A nanobody against a small helix-turn-helix protein

How does a binder grip a surface where one exposed aromatic ring sits among charged and polar side chains? Covering the ring hides it from water, but any neighbours buried with it give up their own water and need something in return. That is the problem posed by this site on a helix-turn-helix domain-containing protein from Alphaproteobacteria.

The target sequence is: MPPQKNPTKDAARLKTVKQVAFEDNVSEKTVRRAIDAGLLEVIRTGPRGRLIRIHPDAHMAYRRRRDW

The starting nanobody is: QVQLVESGGGLVQAGGSLRLSCTASGRTSSNLVIAWFRQAPGKERDRVSAIFLSTDSTWYHDSVKGRFTISRDNAKNTVYLQMNSLKPEDTAVYYCAAVDEDVEGPADFMDYWGQGTQVTVSS

Structure prediction before any mutation:
């Protein structure tokens, strides 16, 4: 029986700004500037949309564009 | 404040394995980022691996990916670094470090550091 994708597991793989900054070896301010410039796609959650979450695919797309 | 104590370092032959432990005490939280760094003689301290407790996500430097595994035991407030297929270039002092995810900082900033544990890999 093939493994099935677990929607909860996908949600648990979202990254925070700190995680993206650590992985890319840049400041959190640099990551936030990329978000503000529309270069890094995010998911805004929480009561006032203040929590930022980043899908791994969006992070990879941002890296490819930045490195190119 | 948070105190970190590393253990498990030592001398091992190339191809061998070691497991490092980092035990956290004091004011800990589920938002802690715990990372392993290493510093070889004459080199700058560099990132090895990290675990982001808020998301349970892990990260590995490309030089250790596939060989090292970071994990945690919440009951013991301990993070492990399982190091397999060790190479002489893995020889370094290994440090456990931590920062609360809510603390904004420059690249790879960590608020708390352990004293380090020596890992020596002989050929």
């Amino acid at each position: 029986m093939p493994p099935q994708k677990n929607p909860t597991k996908d949600a648990a793989r979202l990254k925070t700004v700190k995680q993206v900054a650590f992985e890319d070896n840049v400041s959190e301010k640099t990551v936030r500037r990329a978000i503000d410039a529309g270069l890094l796609e995010v998911i805004r959650t929480g009561p006032r949309g203040r929590l930022i979450r980043i899908h791994p695919d969006a992070h990879m797309a941002y890296r490819r564009r930045r490195d190119w | 404040q948070v105190q970190l104590v590393e253990s498990g370092g030592g001398l091992v032959q190339a191809g061998g394995s070691l497991r490092l432990s980092c035990t956290a005490s004091g004011r800990t939280s589920s938002n802690l980022v715990i990372a392993w760094f290493r510093q070889a003689p004459g080199k700058e301290r560099d990132r090895v691996s990290a675990i982001f407790l808020s998301t349970d996500s892990t990260w590995y430097h490309d030089s250790v990916k596939g060989r090292f595994t970071i994990s945690r035991d919440n009951a013991k407030n301990t993070v492990y670094l399982q190091m397999n297929s060790l190479k002489p270039e893995d020889t370094a002092v290994y440090y456990c470090a931590a920062v609360d995810e809510d603390v904004e900082g420059p690249a790879d900033f960590m608020d708390y550091w352990g004293q380090g544990t020596q890992v020596t890999v002989s050929s």

Every structure here is predicted and every binding outcome is inferred from those structures, with nothing measured. Numbering runs sequentially along each chain and follows no antibody scheme.

At the start, the binder surrounds target F22 with framework residues F37 and R47, CDR1 residue A35, CDR2 residues A50, F52 and W59, and CDR3 residues D108 and M110. Each step makes one or more swaps in the incumbent, the best binder so far, and they carry forward only if the variant takes its place.

Do N to D at position 31, V to S at 99 and D to A at 108 together loosen the binder's hold? Yes, the predicted hold is reduced. In the incumbent, V99 lies against target K18 and D108 against target F22, while N31 has no steady partner. The variant cannot be placed reliably, so its contacts cannot tell us which swap is responsible.

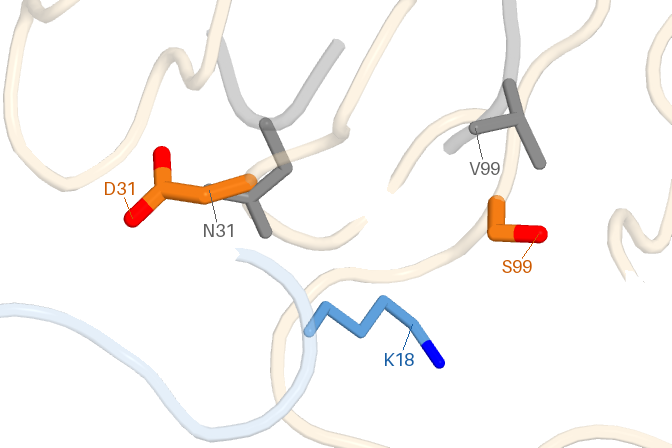
V to S at 99 and N to D at 31 are shown with target K18, with old side chains gray, new ones orange and target residues blue. Throughout, dashed lines are the polar contacts of just the one model drawn; some don't hold up in repeat predictions, and the text doesn't count them.

Is the combination of G to D at position 105, A to E at 107 and D to F at 108 enhancing, neutral or detrimental for affinity? Detrimental, by prediction. Binder G105 grazes target S27 and E28, and binder A107 rests on target N25 and V26. New acids near target E28 might be repelled, but no dependable pose emerges to test that idea.

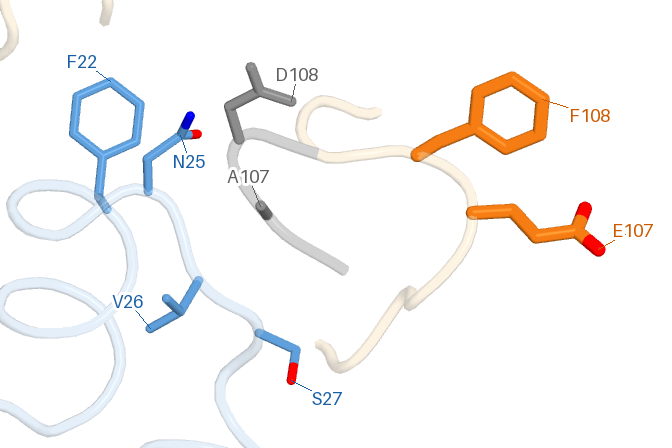
D to F at 108 and A to E at 107 are laid onto the earlier pose by target F22, N25, V26 and S27.

Do V to I at position 33, V to S at 103 and A to G at 107 damage binding? They do; modelled binding suffers. Target K18 meets both the side chain of binder V33 and the backbone of binder V103, and glycine at 107 removes the methyl group facing target N25 and V26. With the new pose uncertain, any of these changes could matter.

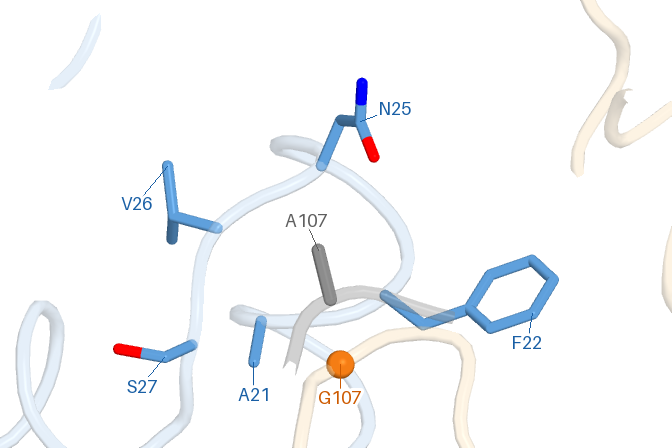
A to G at 107 is shown with target A21, F22, N25, V26 and S27.

Does A to Y at position 107, alone, weaken the hold? Yes, the computed hold is weaker, and the binder has no well-defined placement. A phenol ring is probably too large for the space that alanine fills against target N25 and V26.

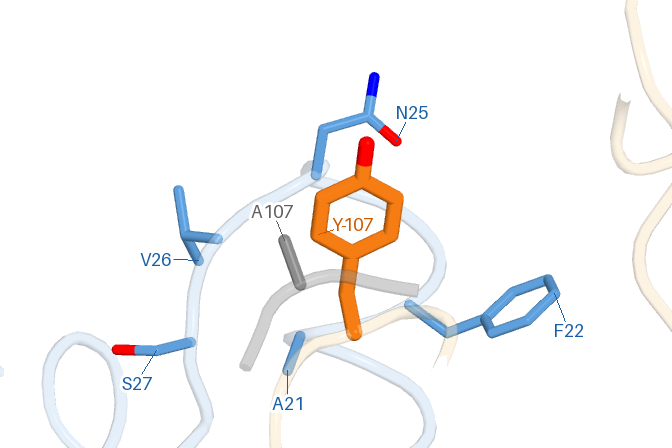
A to Y at 107 appears beside target A21, F22, N25, V26 and S27.

How would you classify D to S at position 108: enhancing, neutral or detrimental? Enhancing, in predicted affinity. The aspartate lies against target F22, whereas the serine hydrogen bonds to target N25. A carboxylate is costly to pull out of water beside a nonpolar ring, so a small neutral group plausibly fits better. This variant becomes the incumbent.

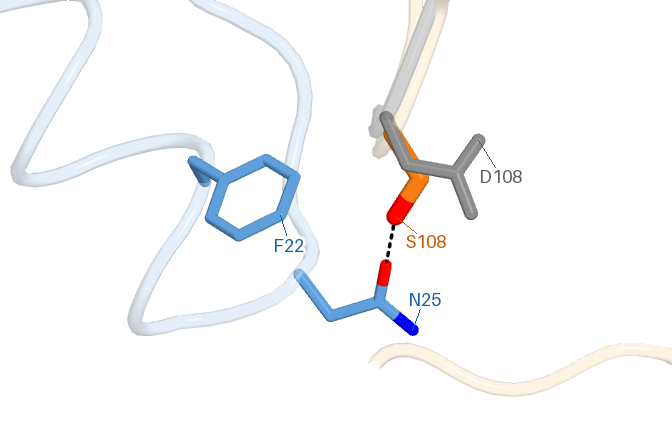
D to S at 108 is shown with target F22 and N25.

Is binding harmed by S to G at position 57, D to N at 100 and S to A at 108? It isn't; predicted binding improves. Binder A108 trades the hydrogen bond to target N25 for nonpolar contact with target F22, while binder E101 stops leaning on target T16. Binder G57 only brushes target R13 and Q19, and binder N100 stays at the fringe of target K18. A methyl against the ring is an appealing explanation, though no swap is isolated. All three carry forward.

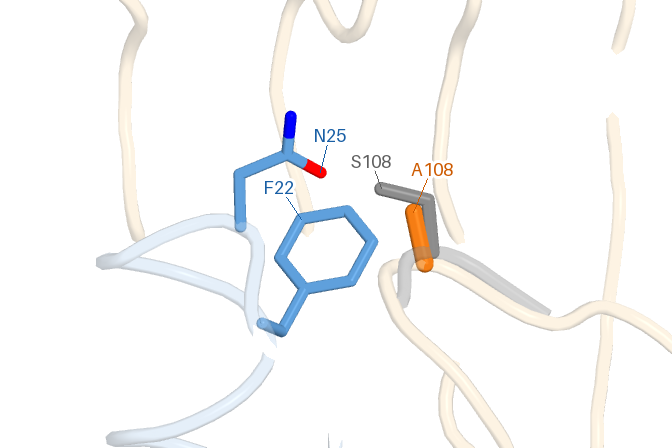
S to A at 108 is shown with target F22 and N25.

Do V to P at position 33, F to Y at 52 and G to S at 105 reduce the hold? Yes, the modelled hold is greatly reduced, with no trustworthy pose. In the incumbent, V33 touches target K18, F52 covers target Q19 and F22, and the G105 backbone hydrogen bonds to target E28. A buried hydroxyl or an altered loop shape could each be costly.

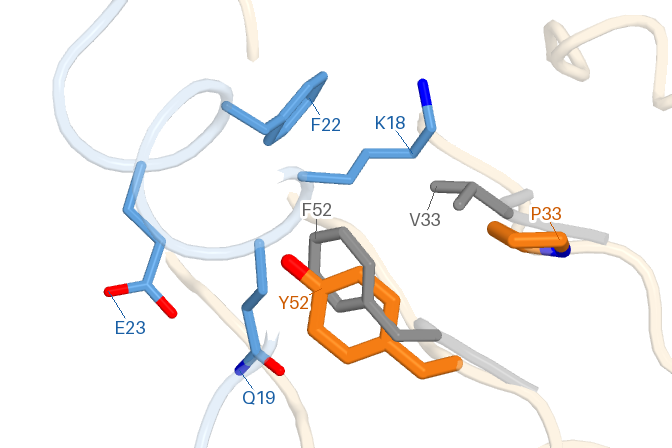
F to Y at 52 and V to P at 33 are laid onto the earlier pose by target K18, Q19, F22 and E23.

Are F to Q at position 52, T to E at 55 and V to N at 103 enhancing, neutral or detrimental? Strongly detrimental to predicted affinity. The backbones of binder T55 and V103 bond to target R13 and K18 respectively, and glutamine at 52 takes an aromatic neighbour from target F22. That loss is a reasonable suspect, but the new arrangement is unresolved.

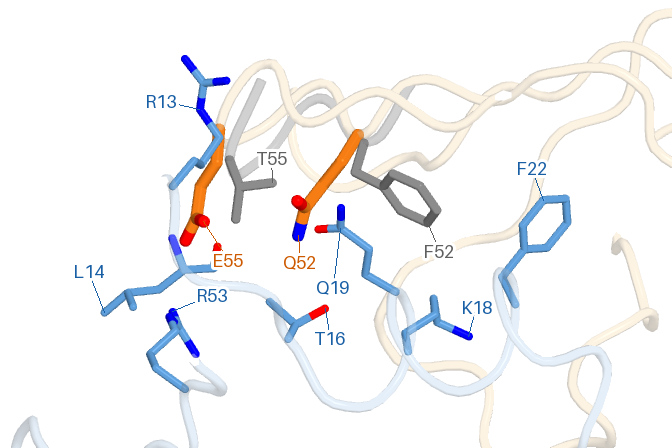
F to Q at 52 and T to E at 55 are laid onto the earlier pose by target residues including R13, Q19 and F22.

Does W to H at position 59 damage binding? It does; computed binding suffers badly, and no convincing pose remains. The binder's tryptophan spans target F22 and E23. Histidine is smaller and more polar, so it probably cannot supply the same broad cover.

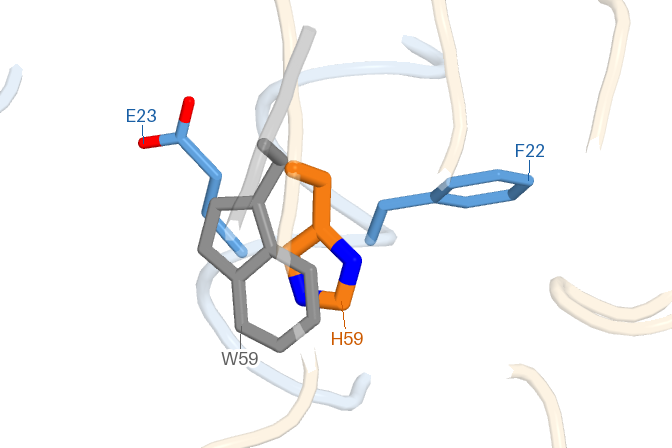
W to H at 59 is shown with target F22 and E23.

Would G to D at position 57, W to Q at 59 and P to M at 106 loosen the hold? Yes, the expected hold falls sharply, leaving the placement uncertain. Binder G57 and P106 only skim the target. Losing the tryptophan against target F22 may be enough, as the previous step suggests.

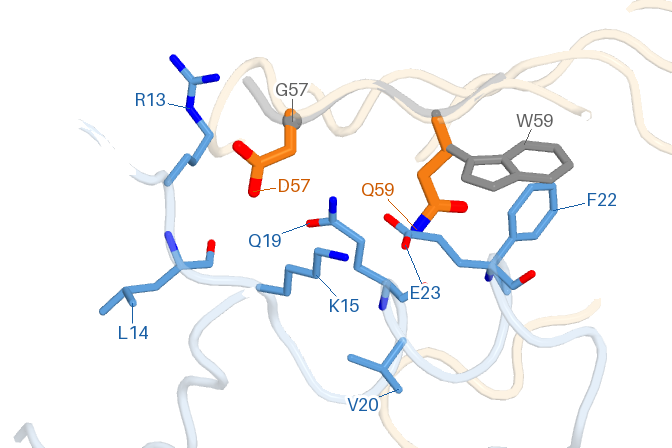
W to Q at 59 and G to D at 57 are laid onto the earlier pose by target residues including Q19, F22 and E23.

Do T to D at position 55, G to F at 57 and V to A at 103 enhance affinity, leave it alone or lower it? They lower predicted affinity greatly. Phenylalanine adds bulk near target R13 and Q19, and the other swaps alter residues whose backbones bond to target R13 and K18. Without a reliable pose, the cause stays open.

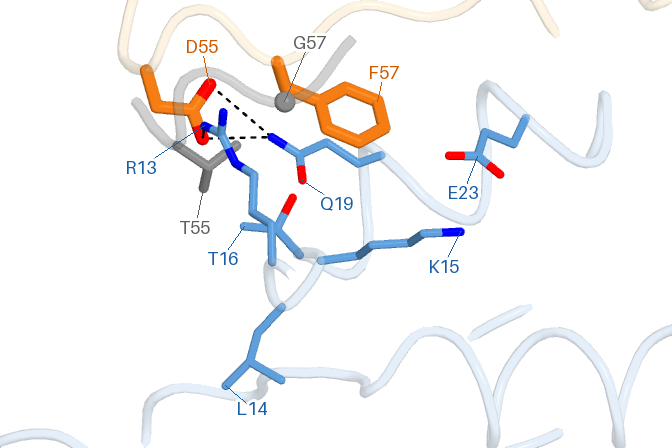
T to D at 55 and G to F at 57 appear with target residues including R13, L14 and Q19.

Does D to F at position 56 harm binding? It doesn't; modelled binding is about the same. The aspartate just reaches target R13 and the phenylalanine finds no lasting partner, which suggests that this side chain lies outside the working interface. The incumbent keeps D56.

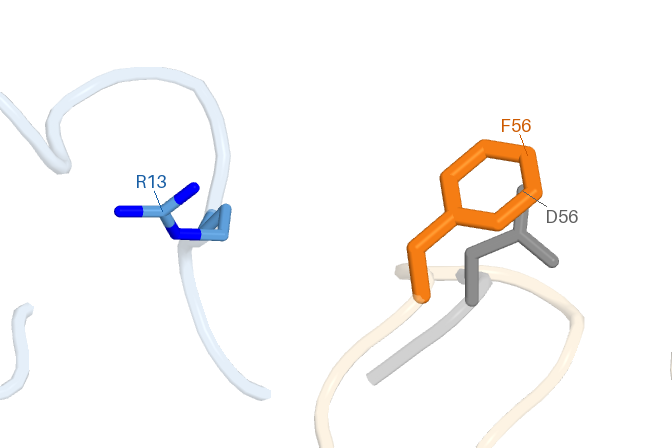
D to F at 56 is shown with target R13.

Is the hold reduced by V to I at position 33, G to S at 57 and N to D at 100? Yes, the predicted hold is reduced. Binder I33 still lies on target K18 and the other two positions remain marginal, yet binder A108 loses its contact with target F22. Changes at the rim seem able to shift the centre.

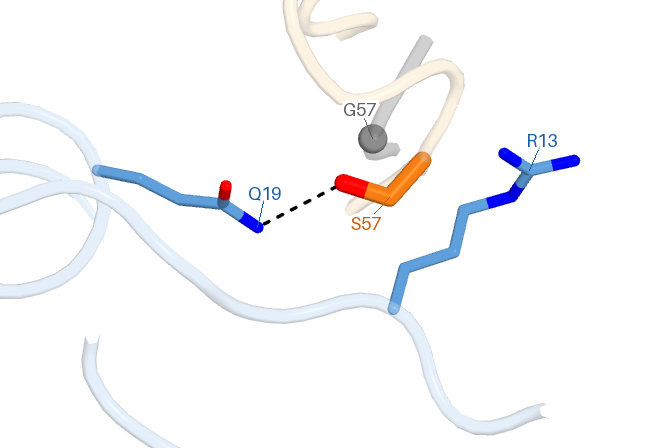
G to S at 57 is shown with target R13 and Q19.

Would you call T to Y at position 55, G to Q at 57 and V to T at 103 enhancing, neutral or detrimental? Detrimental, as computed. Binder Y55 exchanges the backbone bond to target R13 for contact with target T16 and a hydrogen bond to target R53. Binder Q57 bonds to target Q19 and the target L14 backbone, and binder T103 keeps its backbone bond to target K18. However, binder V33 and A108 come away from target K18 and F22, and the new polar contacts apparently fail to repay the losses.

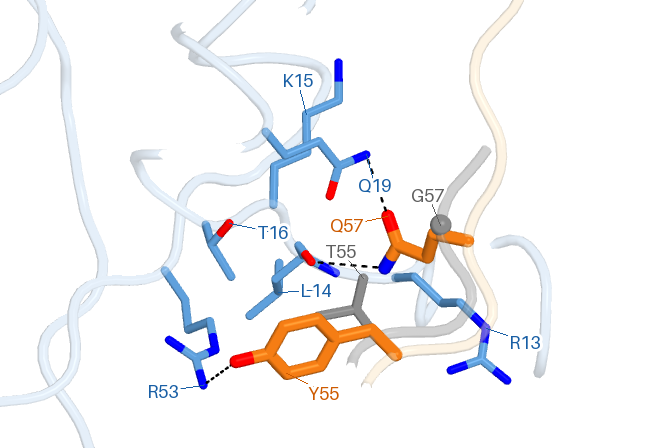
T to Y at 55 and G to Q at 57 appear with target residues including R13, L14, T16, Q19 and R53.

Do G to S at position 57, D to R at 102 and A to D at 108 damage binding? They do; predicted binding suffers severely. Binder D108 only grazes target F22 and N25, binder S57 stays peripheral, and position 102 has no steady partner either way. Binder V33 also loses target K18, and binder T55 its bond to target R13. Returning a charge beside the ring is a likely contributor, since replacing it with serine helps.

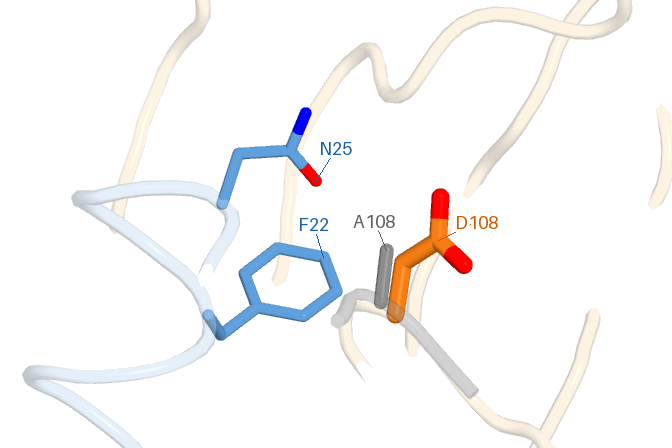
A to D at 108 is shown with target F22 and N25.

Do T to G at position 55, T to I at 58 and G to P at 105 weaken the hold? Yes, the modelled hold is far weaker, with no settled pose. Proline lacks an amide hydrogen and restricts the backbone, so it may break the bonds between binder G105 and target E28. The swaps at 55, by target R13, and 58, near target Q19 and E23, may share the blame.

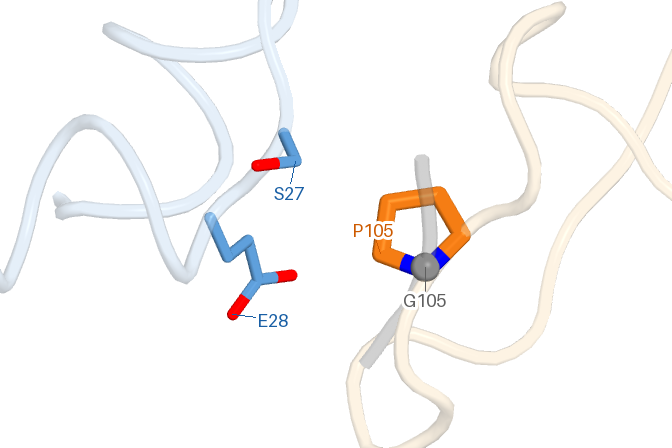
G to P at 105 is shown with target S27 and E28.

Is A to G at position 107, alone, enhancing, neutral or detrimental? Strongly detrimental to expected affinity. Alanine sits snugly on target N25 and V26, whereas glycine merely skims them, and binder E101 regaining target T16 does not compensate. Read alongside the tyrosine result, this suggests a space suited to a methyl group, although glycine may also slacken the loop.

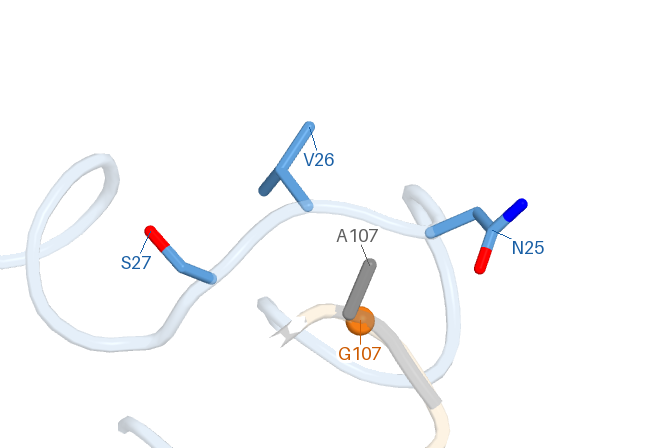
A to G at 107 is shown with target N25, V26 and S27.

The best design overall carries S to G at position 57, D to N at 100 and D to A at 108. It is predicted to bind far better than the start, with moderate confidence in its interface.

Its sequence is: QVQLVESGGGLVQAGGSLRLSCTASGRTSSNLVIAWFRQAPGKERDRVSAIFLSTDGTWYHDSVKGRFTISRDNAKNTVYLQMNSLKPEDTAVYYCAAVNEDVEGPAAFMDYWGQGTQVTVSS

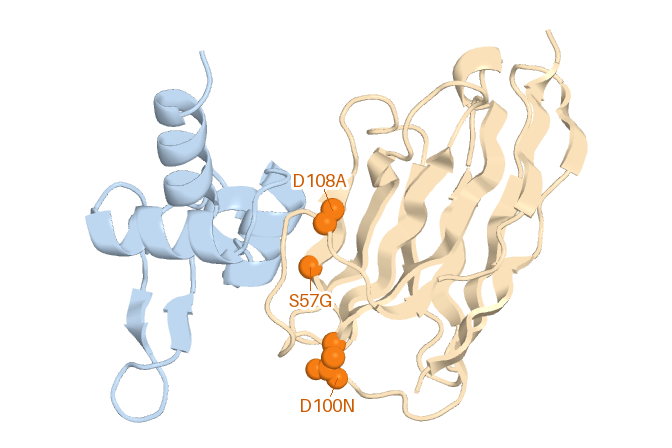
The final complex shows the target in pale blue and the binder in pale orange, with side chains that differ from the start as orange spheres.

What, then, does this target want? The predictions favor a largely nonpolar enclosure for target F22, with tryptophan at binder position 59, phenylalanine at 52 and a small uncharged residue at 108. Binder A35, F37, A50 and M110 complete it, and binder R47 bonds to the target backbone, though these five go untested. Alanine is favored at 107, against target N25 and V26. Around that centre, the favored binder keeps V33 on target K18 and backbone bonds from T55, V103 and G105 to target R13, K18 and E28. Support for these, and for binder F52, G57 and N100, comes only from combined swaps. The predictions argue against an acid at 108, a smaller polar residue at 59, glycine or bulk at 107, and rim contacts gained at the expense of packing on target F22 and K18.